Engineer: The target is tyrosine 3-monooxygenase/tryptophan 5-monooxygenase activation protein, beta polypeptide like: MSESSQKELVQKAKLAEQAERYDDMAEAMKAVTEEGEELTNEERNLLSVAYKNVVGARRSSWRVVSSIEQKADSSEGKQARVKEYREKIEKELKDICNDVLVSLVLGVSSYNKNMNKQLCFC

The starting nanobody, numbered sequentially rather than by an antibody scheme: QVQLVESGGGMVQPGGSLRLSCAASGFESDDYWWSWVRRAPGKGPEWVSVIDDEGEPDSYADSVEGRFTISRDNAKNTLYLQMNSLKPEDTALYYCARMEFTEDGPMAAYWGQGTQVTVSS

The two are predicted to dock like this:
């Protein structure tokens, strides 16, 4: 894939960050990793920021819905609906985390052979 | 220091079986997902399966469901992938990957060097 295509995706990711559209940001950075080139420090940072926000938002939602579910002792219909929503959030989180793991294996596994094979989102 | 080391790859005929292992050391978190990811020649990476810190829901890519089984042995700190009914399209470099979480989202992700699986006559 060309460097020009990577630059367009990185620019899209930066615009998405400024617009606080982190799902779009993560999609753009996922596409960068799929091109197979080693990530630059800037690209690695953009990837980390995007996925931290995307995963964090779903985990926050999960905690809210799980709290509601634990306190719901009323009708069986309400408990079923709350559980279904929690499960929907769990599926989204699973899919996003799998995308992150795939992107990291591809985009970072060639990056800096002297580093431990890890990425911190701190 | 954390480490993931894959092993168990090799050459096998179509229809055969292999069991991959991933030995983990140095991990302290109790909130994590532990996955197998693969990369076939000339293709992008593909998520294969995931198991969480509770070990209850296994999840699989459609392409491997019914043929592959993810499991773990907590005493040995080891993740496994039992691969049955292998097909040529399963040929890939298989990575063990682990994501650890805090309340605010992902904390860190880790991966191993990969182990090669080749399915051919």
């Amino acid at each position: 894939m060309s460097e020009s295509s990577q630059k367009e995706l990185v620019q899209k990711a930066k615009l998405a960050e400024q617009a606080e559209r982190y799902d779009d940001m993560a999609e753009a950075m996922k596409a960068v990793t799929e091109e197979g080139e080693e990530l630059t420090n800037e690209e690695r940072n953009l990837l980390s920021v995007a996925y931290k926000n995307v995963v964090g938002a779903r985990r926050s939602s999960w905690r809210v819905v799980s709290s509601i579910e634990q306190k719901a002792d009323s009708s069986e219909g309400k408990q079923a609906r709350v559980k279904e929503y929690r499960e929907k959030i769990e599926k989204e989180l699973k899919d996003i985390c799998n995308d992150v793991l795939v992107s990291l294996v591809l985009g970072v596994s060639s990056y800096n052979k002297n580093m431990n094979k890890q990425l911190c989102f701190c | 220091q954390v480490q993931l080391v894959e092993s168990g790859g090799g050459m096998v005929q179509p229809g055969g079986s292999l069991r991959l292992s991933c030995a983990a050391s140095g991990f302290e978190s109790d909130d994590y997902w532990w996955s197998w990811v693969r990369r076939a020649p000339g293709k992008g990476p593909e998520w294969v399966s995931v198991i969480d810190d509770e070990g209850e829901p296994d999840s699989y890519a459609d392409s491997v469901e019914g043929r592959f089984t993810i499991s773990r042995d907590n005493a040995k700190n080891t993740l496994y992938l039992q691969m049955n009914s292998l097909k040529p399209e399963d040929t890939a470099l298989y990575y063990c990957a682990r994501m650890e979480f805090t309340e605010d989202g992902p904390m860190a992700a880790y991966w191993g060097q990969g182990t090669q699986v080749t399915v051919s006559s």

Analyst: All structures and binding effects here come from a prediction model, not from laboratory measurement.

Engineer: What does E103→Y + D104→W + P106→Y do in the binder's CDR3 loop?

Analyst: It is predicted to bind far more weakly, so the starting design remains our template. P106 originally rests against target K52, V55 and F121, while the two acids only graze the target. Three large aromatics may crowd this patch, but the variant has no reliable placement to confirm that.

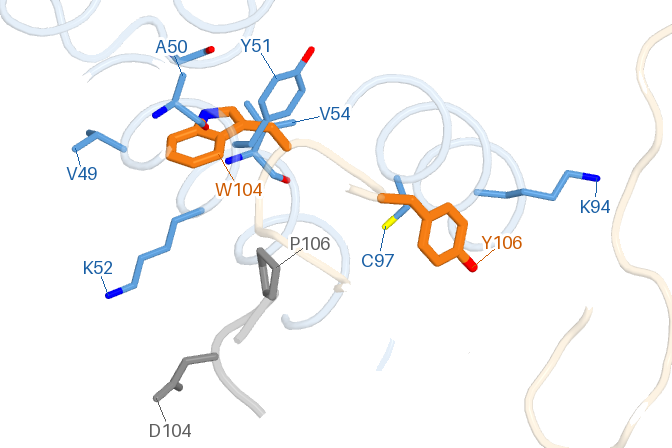
P106→Y and D104→W overlaid on the template's pose near target Y51 and K52, with old side chains gray, new ones orange and target residues blue. In every panel, a dashed line is a polar contact in that particular model; the description keeps to bonds found in a majority of the models.

Engineer: And E103→R + Y110→F, also in CDR3?

Analyst: The calculation disfavors it. E103 lies beside target R63, where arginine could be repelled, and Y110, which leans on target Q118, loses its hydroxyl. The new contacts are uncertain, and either substitution could be responsible.

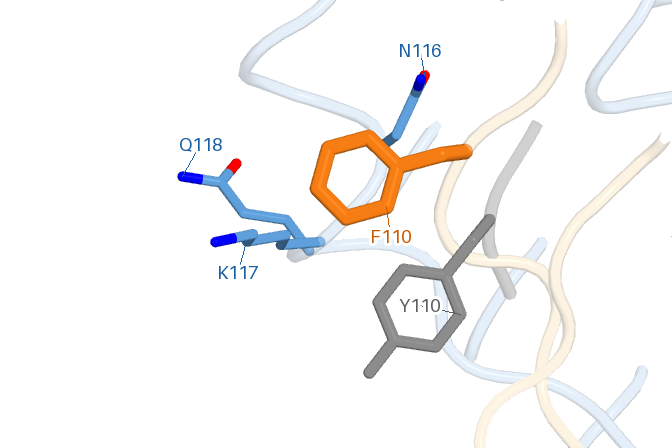
Y110→F beside target N116, K117 and Q118.

Engineer: What about F101→W + P106→V in the same loop?

Analyst: By the model, binding is less likely. F101 lies against target V55 and R59, and P106 also meets V55. A larger ring and the loss of proline's rigidity might disturb that fit, though no dependable pose emerges.

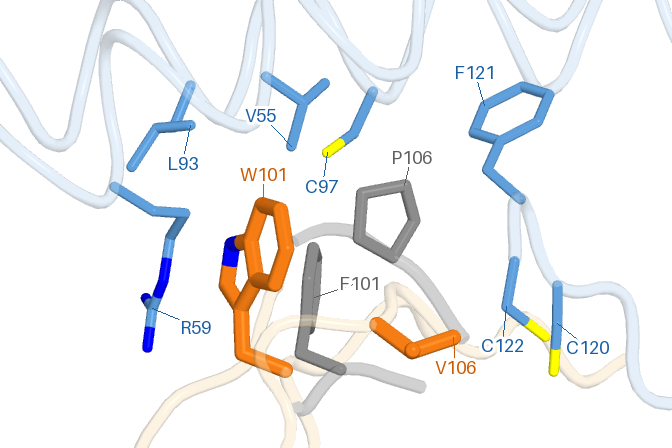
F101→W and P106→V near target V55, R59 and F121.

Engineer: How does E103→D + G105→E fare?

Analyst: It is predicted to bind more weakly. The acid near target R63 shortens, and the glycine brushing target G56 gains a charged side chain. The loop may need glycine's flexibility, but the variant's placement is unresolved.

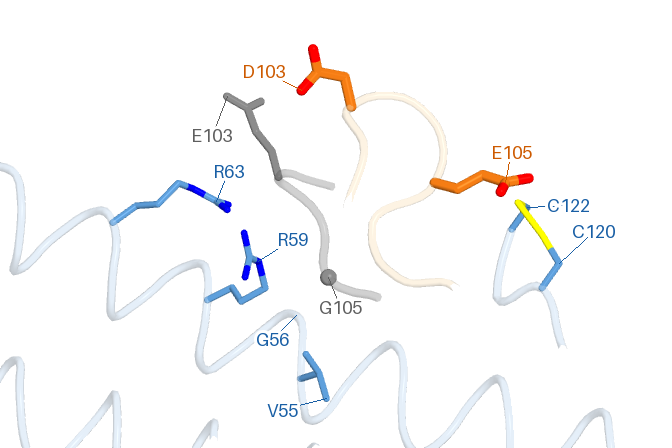
E103→D and G105→E on the template's pose, near target G56, R59 and R63.

Engineer: This round has D104→H + G105→W + P106→L.

Analyst: That is strongly disfavored by the calculation. These consecutive residues originally face the target helix bearing K52, V55 and G56. Replacing both glycine and proline with bulkier residues could reshape the turn, although the new contacts cannot be assigned.

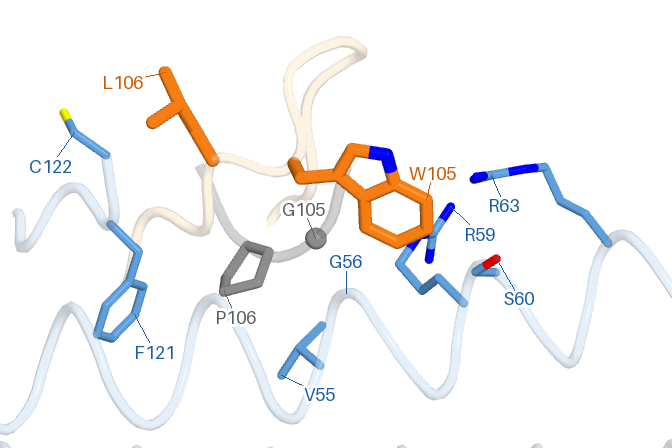
G105→W and P106→L near target V55, G56 and F121.

Engineer: What of S59→E + D104→L, in CDR2 and CDR3?

Analyst: The model makes binding much less likely. Binder S59 originally hydrogen-bonds to target K94, and D104 skims target K52. Glutamate could in principle pair with lysine, while leucine removes a charge near one. Without a trustworthy pose, the cause stays open.

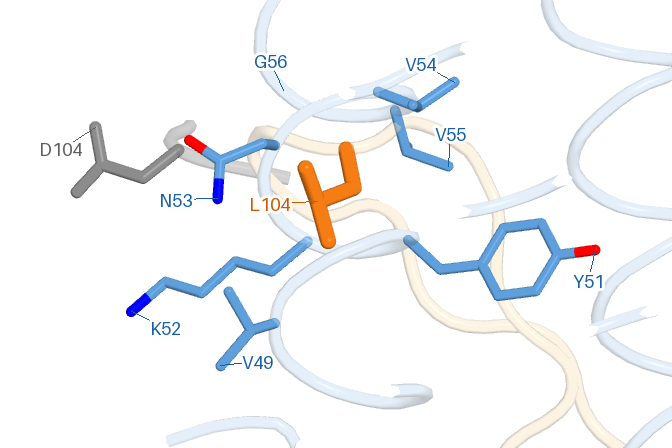
D104→L on the template's pose, near target K52 and G56.

Engineer: And D31→Q + F101→A + G105→Q, across CDR1 and CDR3?

Analyst: Weaker binding is predicted, leaving the template unchanged. Target R59 has a salt bridge with binder D31 and contact with F101. Glutamine lacks the charge and alanine the ring, so both interactions plausibly suffer, though the resulting arrangement is uncertain.

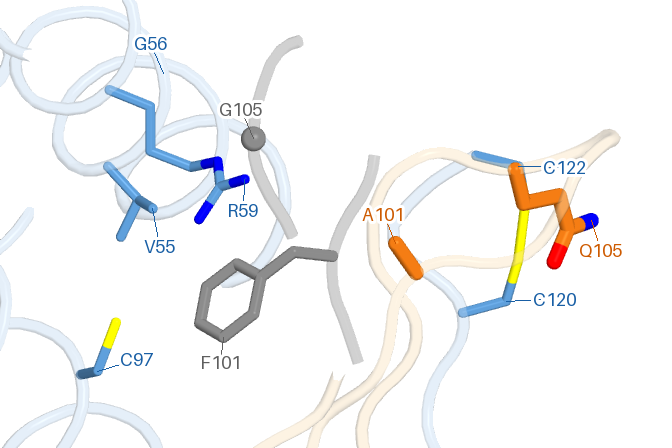
F101→A and G105→Q on the template's pose, near target V55, G56 and R59.

Engineer: What happens with W33→Y + M107→I + A108→T, in those same loops?

Analyst: This is predicted to bind more tightly and becomes the template. Y33 keeps tryptophan's contacts with target L93 and C97 and adds K94. I107 retains the backbone hydrogen bond to target F121, and its branched side chain settles against the hydrophobic V55 and F121. T108, like alanine, only grazes the target strand. Elsewhere, binder S35 and V50 engage target N98, and binder D52 meets K94. Improved packing may explain the gain, but no single substitution can claim it.

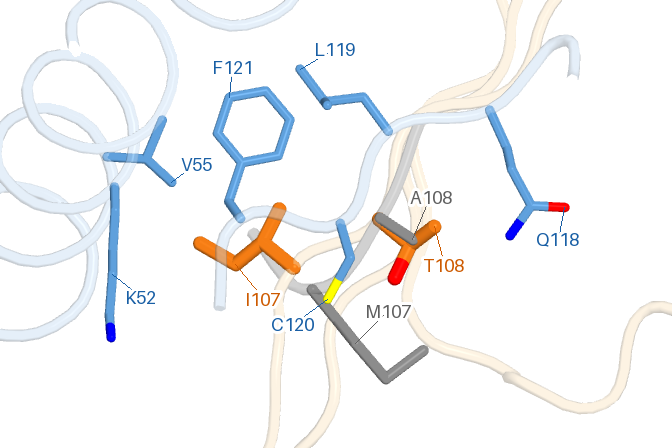
M107→I and A108→T near target V55, L119 and F121.

Engineer: What about A97→R + F101→I + I107→L, all in CDR3?

Analyst: The calculation heavily disfavors it and finds no convincing pose. Little A97 sits against target L101, probably a poor place for a long, charged arginine. The other substitutions reshape two side chains touching target V55 and may contribute.

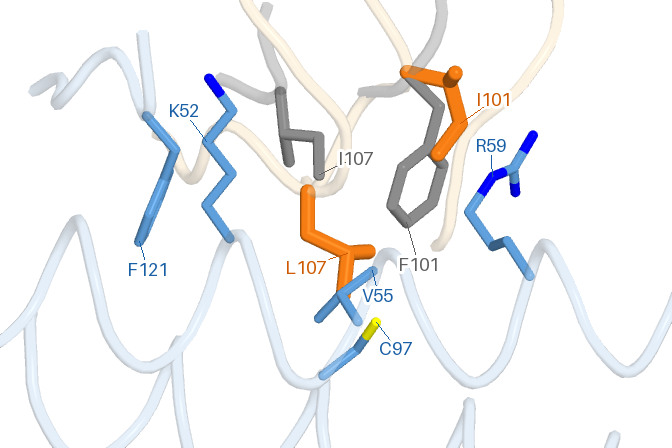
F101→I and I107→L on the template's pose, near target V55, R59 and F121.

Engineer: And P57→D + T102→D, in CDR2 and CDR3?

Analyst: Binding is more likely by the model, so both join the template. Neither old residue had a consistent contact. D57 now forms a salt bridge with target K94, despite the like-charged target E90 nearby, and D102 brushes target R59. Acids plausibly suit these basic neighbors. Binder S59 and E103 gain hydrogen bonds to target K94 and R63, respectively, while the recent contacts from binder S35, V50 and D52 fade.

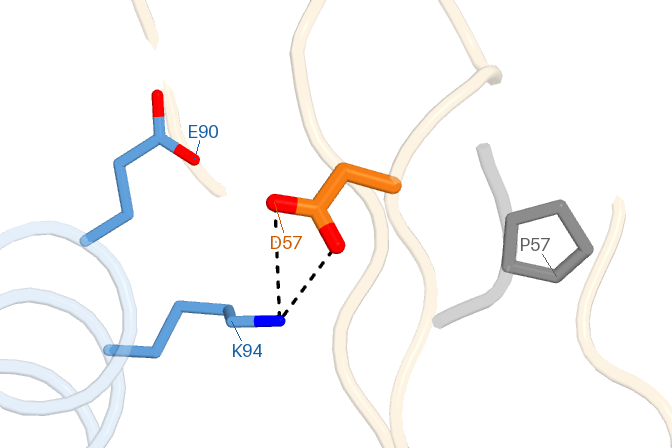
P57→D near target E90 and K94, with the old binder overlaid on the new pose.

Engineer: How about D58→E + G105→Q, in the same two loops?

Analyst: The pair is predicted to bind more weakly and is dropped. D58 lightly touched target K94, and G105 target R59, whereas neither replacement holds a contact. Binder E103 also loses its backbone hydrogen bond to target R63, and binder P106 trades target K52 and V55 for C120 and C122, suggesting a rearranged loop.

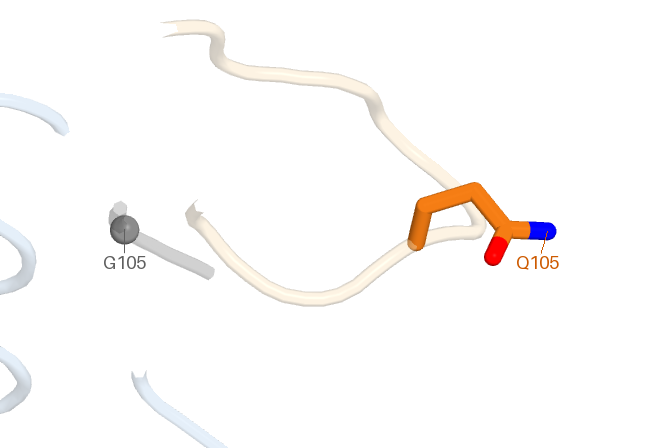
G105→Q with the old binder overlaid on the new pose and no target residue close enough to draw.

Engineer: What does M99→L + G105→E do within CDR3?

Analyst: Much weaker binding is predicted. Methionine reached target C97, V100 and F121, while the shorter, branched leucine meets C97 and L101. E105 finds no steady partner, and the bond from binder E103 to target R63 again disappears. Both altered packing and the loss of glycine could matter.

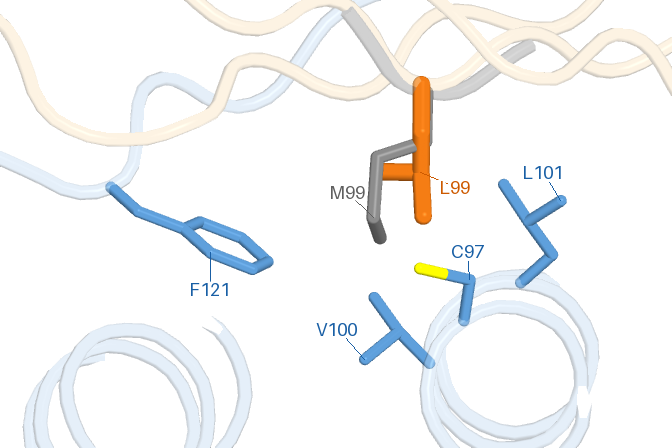
M99→L among target C97, V100, L101 and F121.

Engineer: This round has V50→R + I107→Y, in CDR2 and CDR3.

Analyst: It is disfavored by the calculation. R50 loses valine's light contact with target K94 and N98. Y107 keeps the backbone bond and reaches target V55, R59 and C97, but the binder shifts, separating its D31 from R59 and its Y33 from C97. Those losses may outweigh the gains.

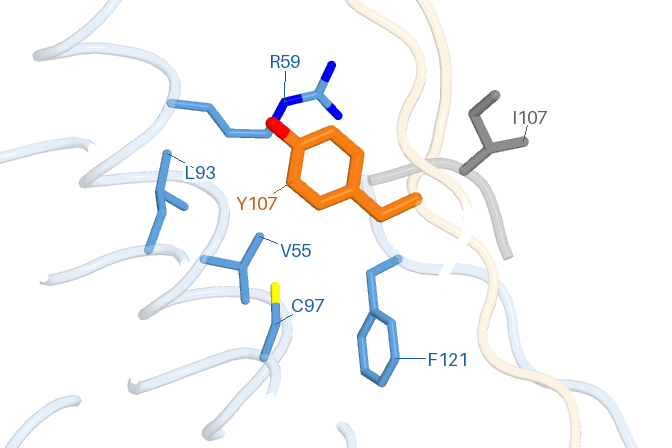
I107→Y near target V55, R59 and C97, with the old binder overlaid on the new pose.

Engineer: And D52→N + P106→N, again in CDR2 and CDR3?

Analyst: Tighter binding is predicted, making this the template. Binder position 52 has no steady contact before or after. N106 exchanges proline's packing for a hydrogen bond to target K52 and contact with C122, while binder I107 regains target V55 and F121. Some packing by binder Y95, M99 and F101 is lost. A small amide may suit the lysine, though its effect is not isolated.

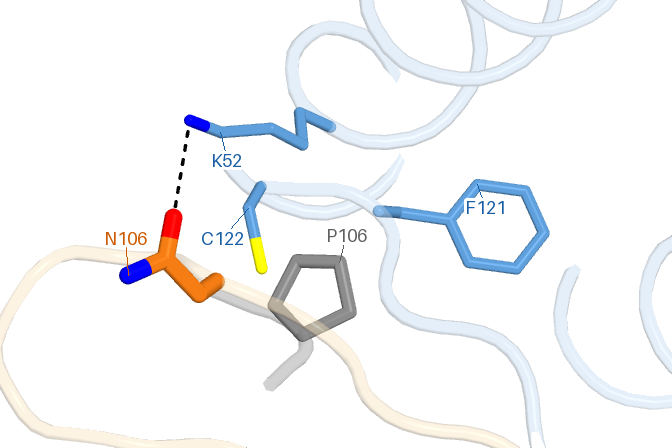
P106→N near target K52, F121 and C122, with the old binder overlaid on the new pose.

Engineer: What about S59→E + A97→F + A109→Y, in those loops?

Analyst: By the model, it is far less likely to bind. E59 replaces serine's hydrogen bond with a salt bridge to target K94, and F97 adds target L104 to its L101 contact. Y109 touches target L104 and L119 but loses alanine's backbone bond to L119. The binder moves, and its framework P45 leaves target V102 and L106. The added bulk may be prying the surfaces apart.

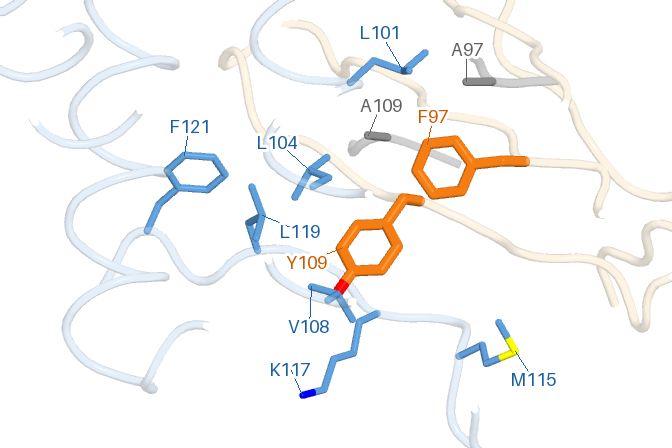
A97→F and A109→Y near target L101, L104 and L119.

Engineer: Which design comes out best overall?

Analyst: The one carrying W33→Y + D52→N + P57→D + T102→D + P106→N + M107→I + A108→T. It is predicted to bind far more tightly than the start, with moderate confidence in its interface.

Its sequence: QVQLVESGGGMVQPGGSLRLSCAASGFESDDYYWSWVRRAPGKGPEWVSVINDEGEDDSYADSVEGRFTISRDNAKNTLYLQMNSLKPEDTALYYCARMEFDEDGNITAYWGQGTQVTVSS

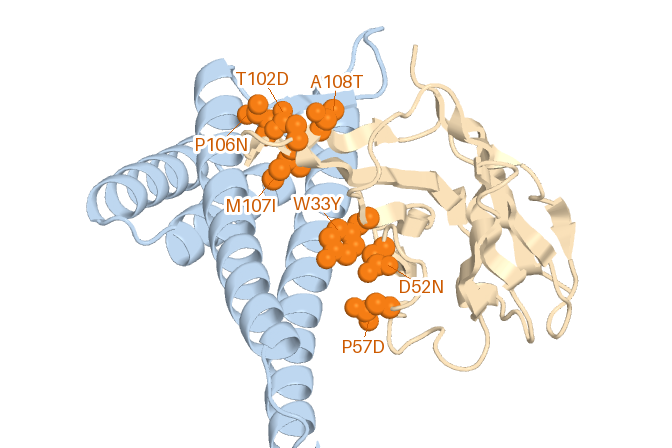
The final complex, with the target pale blue, the binder pale orange and substituted side chains as orange spheres.

Engineer: What does this target want from a binder?

Analyst: The predictions favor acidic or polar partners for its basic residues: binder D31 for target R59, D57 and S59 for K94, and N106 for K52. They favor aromatic Y33 and F101 and aliphatic M99 and I107 over the target patch of V55, L93, C97, V100 and F121. Binder positions 107, 109 and 111 make backbone bonds along target residues 117 to 121, while framework V37, P45 and W47 cover the target helix around N98 and V102.

In the binder, they argue against enlarging A97 or A109, replacing F101 or G105, introducing glutamate at 59, or putting bulky hydrophobic groups at 104 and 106. Every round combines substitutions, so each preference remains an inference.